H76 is the only histidine in a patch of target surface built mostly from helices. Around it lie greasy residues (I40, L44, I66, I69, I72, I73) and several acidic ones (E41, E61, E97). The target is the RNA polymerase sigma-70 domain-containing protein from Paenibacillus cremeus; proteins of this family help RNA polymerase find promoters. The binder is a nanobody, a single antibody domain that grips mainly through three loops, CDR1, CDR2 and CDR3. Both chains are numbered sequentially from their first residue.

When these pages speak of an effect on binding, they mean what a computer model predicts; the structures, too, are modelled, and nothing here was measured.

Target: MNFNCKGSEQMISPNLAHPLSSKELNIMLQDVESNKTKLIEHSLRYVVWVASKYEKYEDIEDLIQIGCIGLIIALHNMEGIGFEQYYYHVKEYVRCEIERYIENKERQKTK

Starting binder: EVQLVESGGGVVQPGGSLRLSCVASRIKGPILAMAWYRQTPGNQRDWLATILIFDMTFYADSVKGRFTVSRDNAKNTVYLQMNSLRPEDTALYYCRDRTHDYWGQGTLVTVSS

The two are predicted to dock like this:
């Protein structure tokens, strides 16, 4: 099933690189370290999409920064991740990093 | 384990400049996500700037236009160039590896006449 990064709930910049195909991912995941730059570049649309779901908590620019950190962490933890799991894997790290940031900020306000 | 050491702090007059360094050791490959923070007594650490891969940079509004973050991957070092310093910039300055969530021990910057 093909994934469309322009989901109905998302505002995605048209100037960002398109998501990688399964074939492109399969090739790049054979050597993540050598391809890390391209993996990041072609995952930015997806990071923006995930980050946009949290706009009521923080400015979108801050959320994109935090989401990019999540993407970088995801790429450090690629053991056992093939092309079929790539975007789910990235989504989980981006989401977790953003949510951890929001939760920590709220906890600091109450104390 | 990653180890971060800040340096370059000191005493400077208002309007002056300082360049802070953060040297990372025991790191494999280039620095991917590094941030600078500062802290005054009795307050939380305030985020100042982040540098990511592709030299993507982000700045807090309080320092935009005055501070510049950069890096030298050959030396595993991240820099914070601080210009047009003000007395309110007086603080203990920390670097943080956002990939592994390690902090340095800090370097003191004092801006006074």
């Amino acid at each position: 099933m093909n994934f469309n990064c322009k989901g109905s709930e998302q505002m995605i910049s048209p100037n960002l690189a398109h998501p990688l195909s399964s074939k492109e991912l399969n090739i790049m995941l054979q050597d993540v370290e050598s391809n890390k730059t391209k993996l990041i570049e072609h995952s930015l649309r997806y990071v923006v999409w995930v980050a946009s779901k949290y706009e009521k908590y923080e400015d979108i620019e801050d959320l994109i920064q935090i989401g990019c950190i999540g993407l970088i962490i995801a790429l450090h933890n690629m053991e056992g991740i093939g092309f079929e799991q790539y975007y789910y894997h990235v989504k989980e790290y981006v989401r977790c990093e953003i949510e951890r940031y929001i939760e920590n900020k709220e906890r600091q306000k109450t104390k | 384990e990653v180890q971060l050491v800040e340096s370059g702090g000191g005493v400077v007059q208002p309007g002056g400049s300082l360049r802070l360094s953060c040297v990372a050791s025991r790191i494999k490959g280039p620095i991917l996500a590094m941030a600078w923070y500062r802290q005054t007594p009795g307050n939380q650490r305030d985020w100042l700037a982040t540098i990511l891969i592709f030299d993507m940079t982000f700045y807090a509004d309080s320092v935009k236009g005055r501070f510049t973050v950069s890096r030298d991957n050959a030396k595993n070092t991240v820099y914070l160039q601080m210009n047009s310093l003000r007395p309110e910039d007086t603080a203990l300055y920390y670097c943080r590896d956002r990939t592994h969530d390690y902090w340095g021990q800090g370097t003191l910057v004092t801006v006074s006449s």

The starting binder is the first parent. Each replacement is compared with the current parent and is carried forward only if it is predicted to bind better. The model cannot place this first parent dependably on the target, so early explanations rest on side-chain chemistry alone.

Trial 1. Binder residue R98 sits in CDR3 and carries a long, positively charged side chain. What does R98S do, putting a small, neutral serine there?

Prediction: affinity falls, and the parent stays as it was. Neither version has a dependable placement, so no contact accounts for the drop. One possible reason is the lost positive charge, since this target surface has several acidic residues.

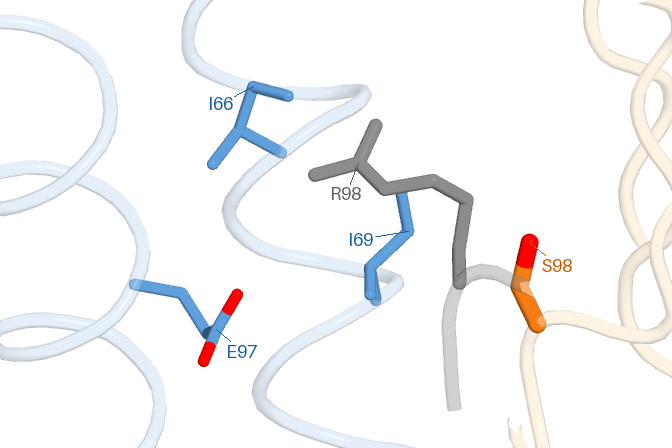
Close-up of R98S, with the old side chain in gray, the new one in orange and target residues I66, I69 and E97 in blue. The close-ups each come from a single predicted structure, whose polar contacts are dashed; the text counts only contacts that most of the models share.

Trial 2. What if the same CDR3 arginine becomes a large aromatic residue instead, R98W?

Prediction: this replacement is expected to hurt, and R98 is kept. Again there are no reliable contacts on either side of the change. Tryptophan brings plenty of surface but no charge, so the loss of the positive charge could explain this result as well as the serine one.

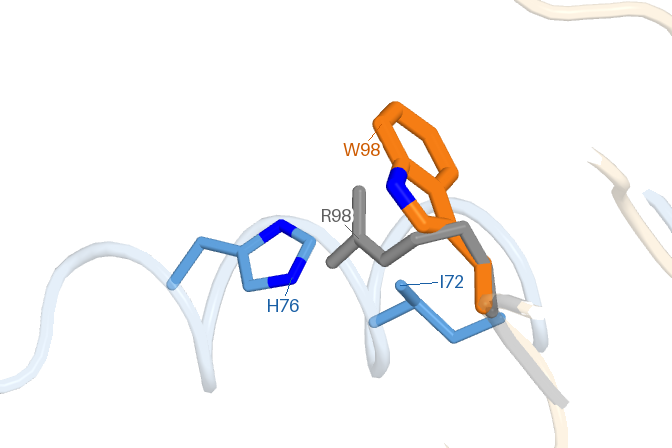
Close-up of R98W, the old binder laid onto the new pose, with target residues I72 and H76.

Trial 3. In CDR2, binder residue I53 is a branched, greasy side chain. How much does it matter to trim it by one carbon, I53V?

Prediction: affinity holds about level, so the parent is unchanged. The contacts are too uncertain to interpret. Valine is nearly the same shape and just as nonpolar, which may be why so little happens.

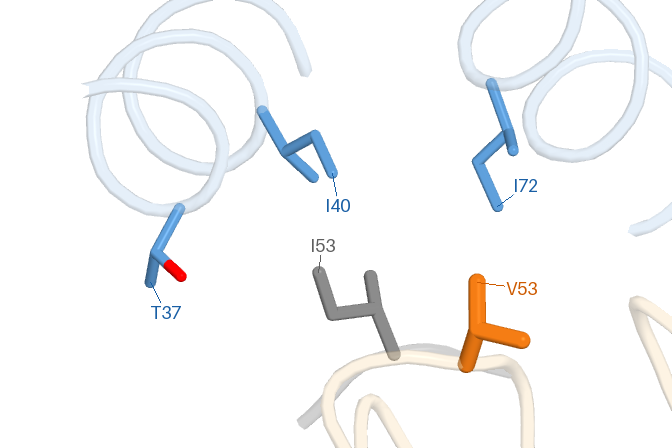
Close-up of I53V, with target residues T37, I40 and I72.

Trial 4. Binder residue F58, toward the end of the CDR2 region, carries an aromatic ring. What follows from F58G, which removes the side chain altogether?

Prediction: affinity decreases, and F58 remains in the parent. No dependable contact is available before or after. Glycine has nothing to offer a partner surface, so the missing ring is a likely cause.

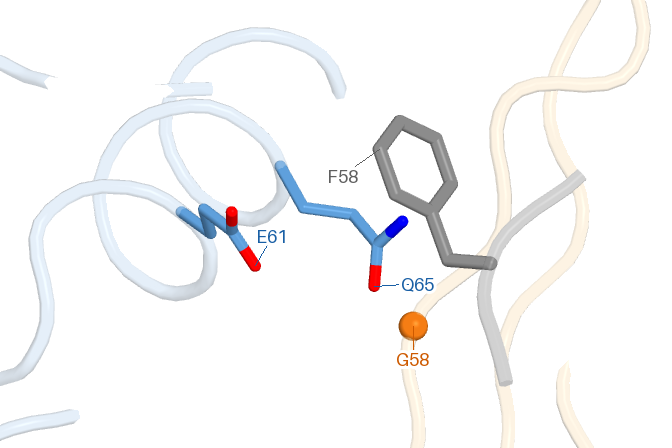
Close-up of F58G, with target residues E61 and Q65.

Trial 5. L52 is a medium-sized greasy residue in the binder's CDR2. Would a much larger one serve there, L52W?

Prediction: the replacement is expected to hurt, and the parent keeps its leucine. The model still offers no firm contacts to compare. Tryptophan may simply be too bulky for the space that leucine occupies.

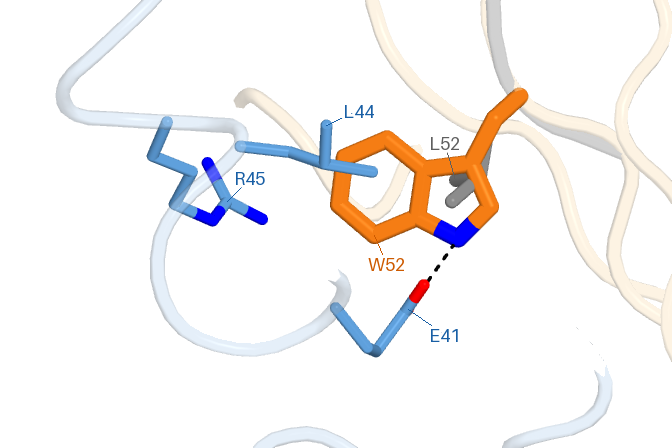
Close-up of L52W, the old binder laid onto the new pose, with target residues E41, L44 and R45.

Trial 6. Binder residue H100 lies in CDR3, two places after R98. What does H100Y do, trading one aromatic side chain for a larger one?

Prediction: affinity rises by a large margin, and H100Y joins the parent. The histidine had no dependable placement; the tyrosine is modelled resting against the target's H76. Its larger aromatic ring probably offers that residue more surface.

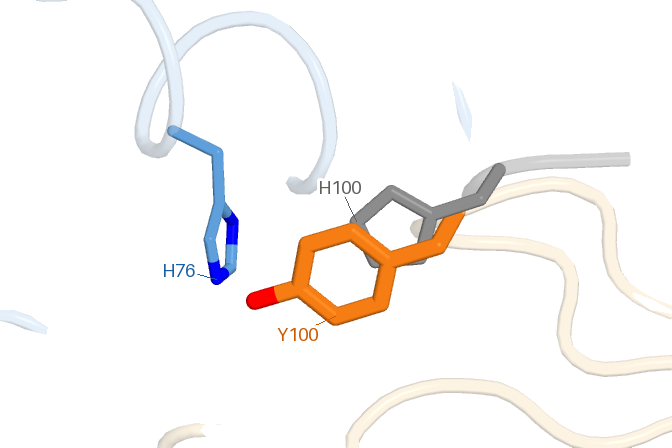
Close-up of H100Y, with target residue H76.

Trial 7. A33, at the end of the binder's CDR1, is one of the smallest residues available. What happens when it is enlarged, A33L?

Prediction: affinity falls sharply, and the alanine stays. In the parent, A33 makes only light contact with the target's I72; with leucine, the residue can no longer be placed dependably. The added bulk may not fit in a spot where alanine only grazes the target.

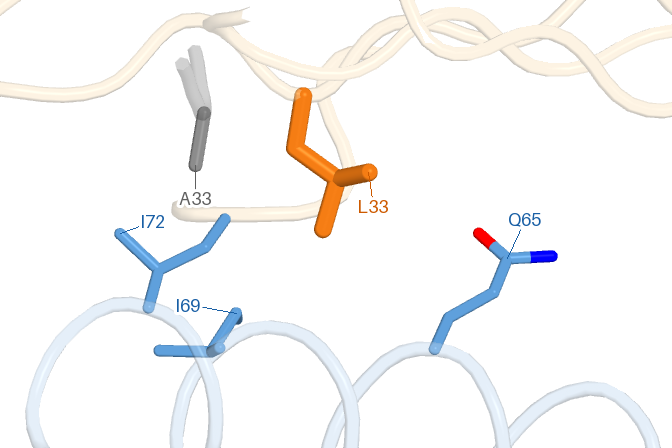
Close-up of A33L, with target residues Q65, I69 and I72.

Trial 8. Two neighbors in CDR3 change together, T99V + Y100P. How does the binder fare with a greasy valine and a rigid proline side by side?

Prediction: affinity decreases, and neither replacement is kept. T99 sits against the target's I72 and H76, and V99 covers both plus I73. Y100, however, loses its contact with H76, since P100 touches nothing steadily. The whole binder also shifts, and the salt bridge between its R98 and the target's E97 disappears. Those losses may outweigh the gain at 99, but the pair cannot show which replacement is responsible.

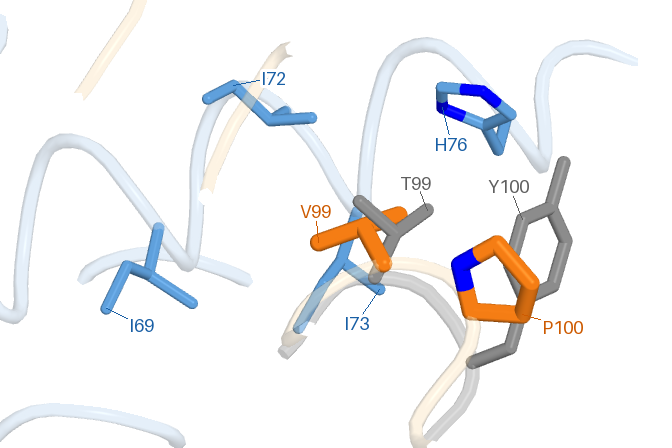
Close-up of T99V + Y100P, with target residues I69, I72, I73 and H76.

Trial 9. What does T99V do alone, with Y100 left in place?

Prediction: affinity increases, and T99V enters the parent. The contacts do not explain this, because V99 keeps H76 but gives up I72. Valine is about threonine's size without the polar hydroxyl, which may suit a greasy neighborhood better. Set beside the previous trial, the result points to the proline as the harmful partner.

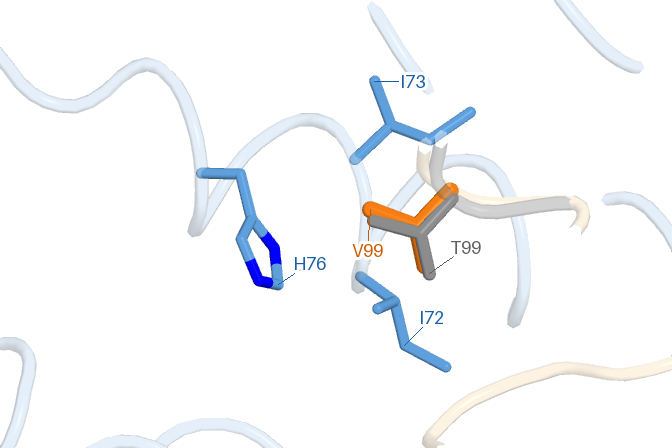
Close-up of T99V, with target residues I72, I73 and H76.

Trial 10. One replacement in CDR2 and one in CDR3 arrive together, F58I + V99I. Can isoleucine stand in at both positions?

Prediction: affinity drops heavily, and the parent keeps F58 and V99. There, F58 lies against the target's E61 and Q65, and V99 against H76; neither isoleucine can be placed dependably. Losing the aromatic ring at 58 may contribute, but this trial cannot divide the blame.

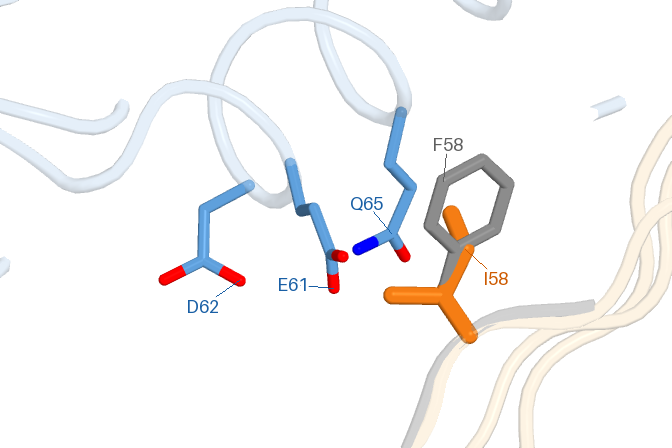
Close-up of F58I, the variant laid onto the earlier design's pose, with target residues E61, D62 and Q65.

Trial 11. Another pair, I31L + T57K, swaps one greasy residue for another in CDR1 and puts a positively charged lysine in CDR2. What is the combined effect?

Prediction: the pair is expected to help, and both replacements join the parent. Contacts offer no explanation, as none of the four side chains, old or new, touches the target steadily. The lysine's positive charge might favor an acidic surface from a distance, but the two replacements are never separated.

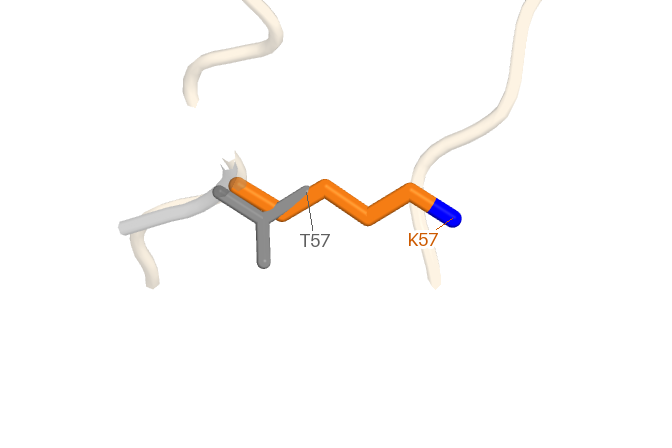
Close-up of T57K, with no target residue close enough to be drawn.

Trial 12. Binder residue L32 is in the middle of the CDR1 contact region. Does a shorter greasy side chain do the same job, L32V?

Prediction: affinity falls by a wide margin, and L32 is retained. The contacts hardly suggest it: leucine and valine both sit against the target's I72, and the binder's L52 even gains contact with that residue. Valine's smaller size may leave the site less well filled.

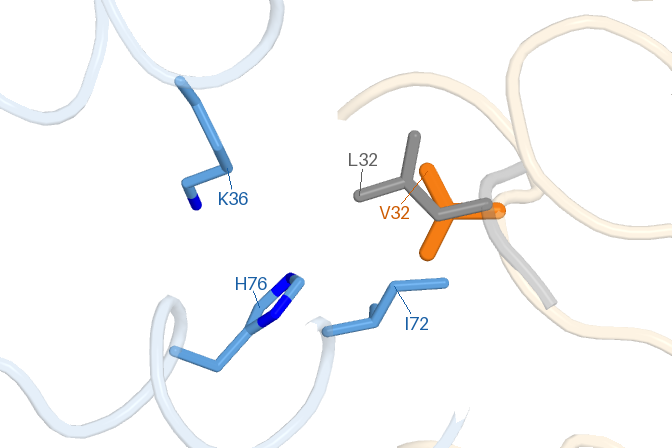
Close-up of L32V, with target residues K36, I72 and H76.

Trial 13. What becomes of the aromatic position in CDR2 when it turns polar, F58Q?

Prediction: this is expected to hurt badly, so the phenylalanine stays. F58 rests on the target's E61 and Q65, while Q58 has no dependable placement. Glutamine can form hydrogen bonds, but it lacks the broad, greasy ring, and that may be the difference.

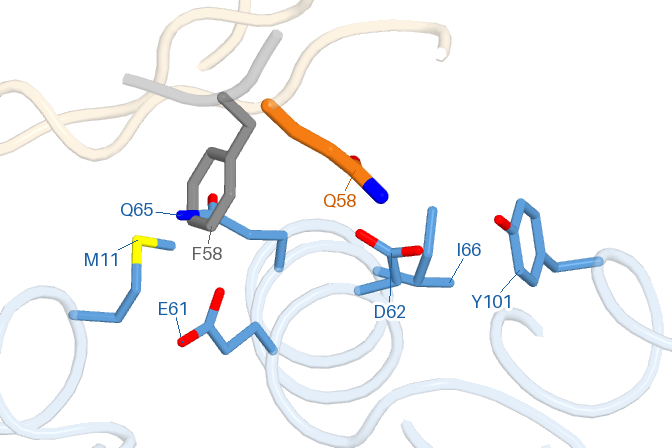
Close-up of F58Q, with target residues M11, E61, D62, Q65, I66 and Y101.

Trial 14. V99 in CDR3 is compact and greasy. Is a longer greasy side chain any better, V99L?

Prediction: affinity falls steeply, and valine is kept. By contacts alone one would expect the reverse, since V99 meets only the target's H76 whereas L99 reaches I72 and I73 too. The extra size may carry a cost that a list of contacts doesn't show.

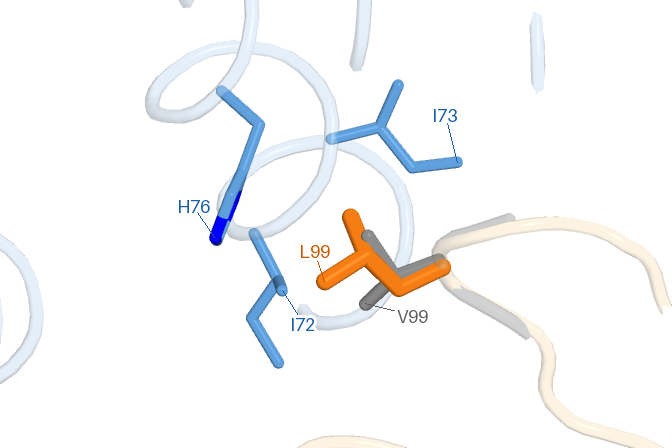
Close-up of V99L, with target residues I72, I73 and H76.

Trial 15. Leucine and isoleucine contain the same atoms, branched differently. Does that matter at CDR2 position 52, L52I?

Prediction: it matters a great deal; affinity decreases strongly, and L52 stays. The leucine sits firmly against the target's I69. The isoleucine spreads over C68, I69 and I72 but only lightly, so its different shape may fit this surface less well.

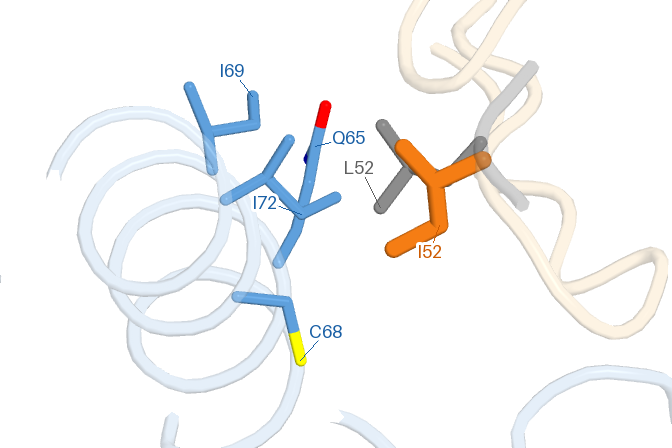
Close-up of L52I, with target residues Q65, C68, I69 and I72.

Trial 16. What if the CDR3 tyrosine gives way to a flexible, positively charged side chain, Y100K?

Prediction: affinity falls far below the parent's, and Y100 is kept. The contacts don't separate the two, because in this parent both tyrosine and lysine only graze the target's H76. What lysine lacks is the aromatic ring, a plausible reason for the loss.

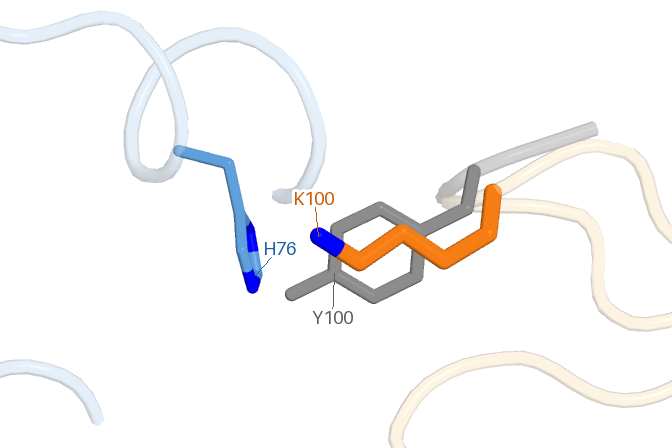
Close-up of Y100K, with target residue H76.

Trial 17. Can a small, greasy side chain replace the CDR2 ring, F58V?

Prediction: the replacement is expected to hurt severely, and the parent stands. V58 does find partners, the target's D62, Q65 and I66, but the binder shifts. Its W47 now meets the target's Y101, T50 meets I69 and L52 meets C68. In exchange, T50 loses its hydrogen bond and packing with Q65, and I53 loses T37. Valine may be too small to hold the parent's arrangement.

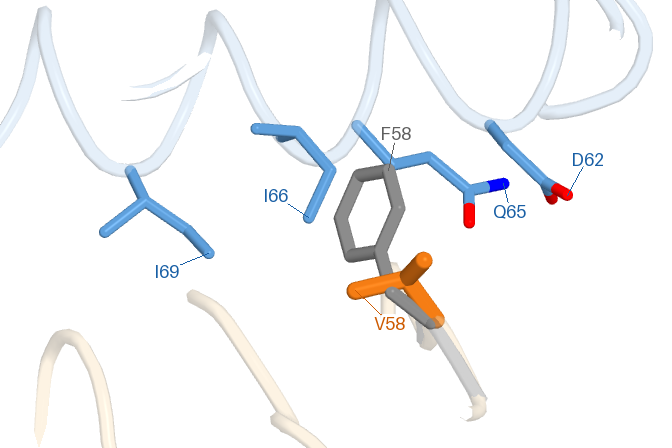
Close-up of F58V, the old binder laid onto the new pose, with target residues D62, Q65, I66 and I69.

The best design overall is therefore the parent that emerged from trial 11. It carries I31L, T57K, T99V and H100Y, and its predicted affinity is far above that of the starting binder.

Final binder: EVQLVESGGGVVQPGGSLRLSCVASRIKGPLLAMAWYRQTPGNQRDWLATILIFDMKFYADSVKGRFTVSRDNAKNTVYLQMNSLRPEDTALYYCRDRVYDYWGQGTLVTVSS

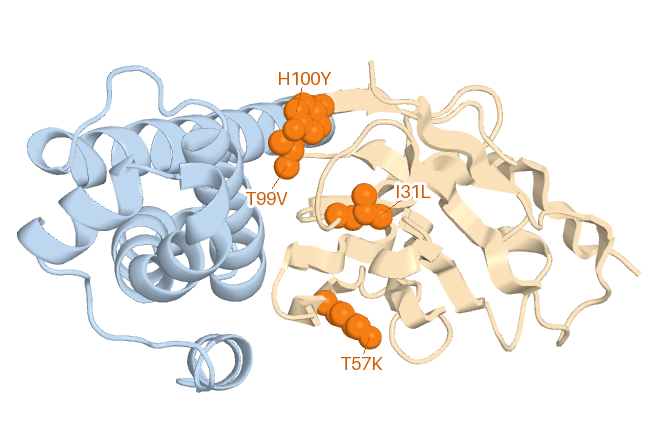
The whole final complex, target in pale blue and binder in pale orange, with the side chains that differ from the start as orange spheres.

What does this target want from a binder? The predictions favor a greasy core with a few polar anchors. In CDR2, an aromatic ring at 58 lies against the target's E61 and Q65; glycine, glutamine and valine all look worse there, and isoleucine does in a pair. Leucine at 52 meets I69, and neither a bulkier nor a differently branched residue replaces it well. Position 53 accepts isoleucine or valine about equally. F54, on T37, I40, E41 and L44, and T50, bonded to Q65, also belong to the modelled interface, though neither was varied.

In CDR1, the predictions favor leucine at 32, against I72, and a small residue at 33. In CDR3, they favor arginine at 98, which pairs with E97 and also meets I69, then a compact, greasy valine at 99 beside H76. Tyrosine is the best choice seen at 100, even though its final contact with H76 is light. The benefit of I31L + T57K belongs to the pair until each is tested alone.

The things to avoid are losing the charge at 98, losing the ring at 58 or 100, and adding bulk at 33 or 99. A longer list of contacts is not a safe guide either: V99L gains neighbors and is still predicted to bind far less well.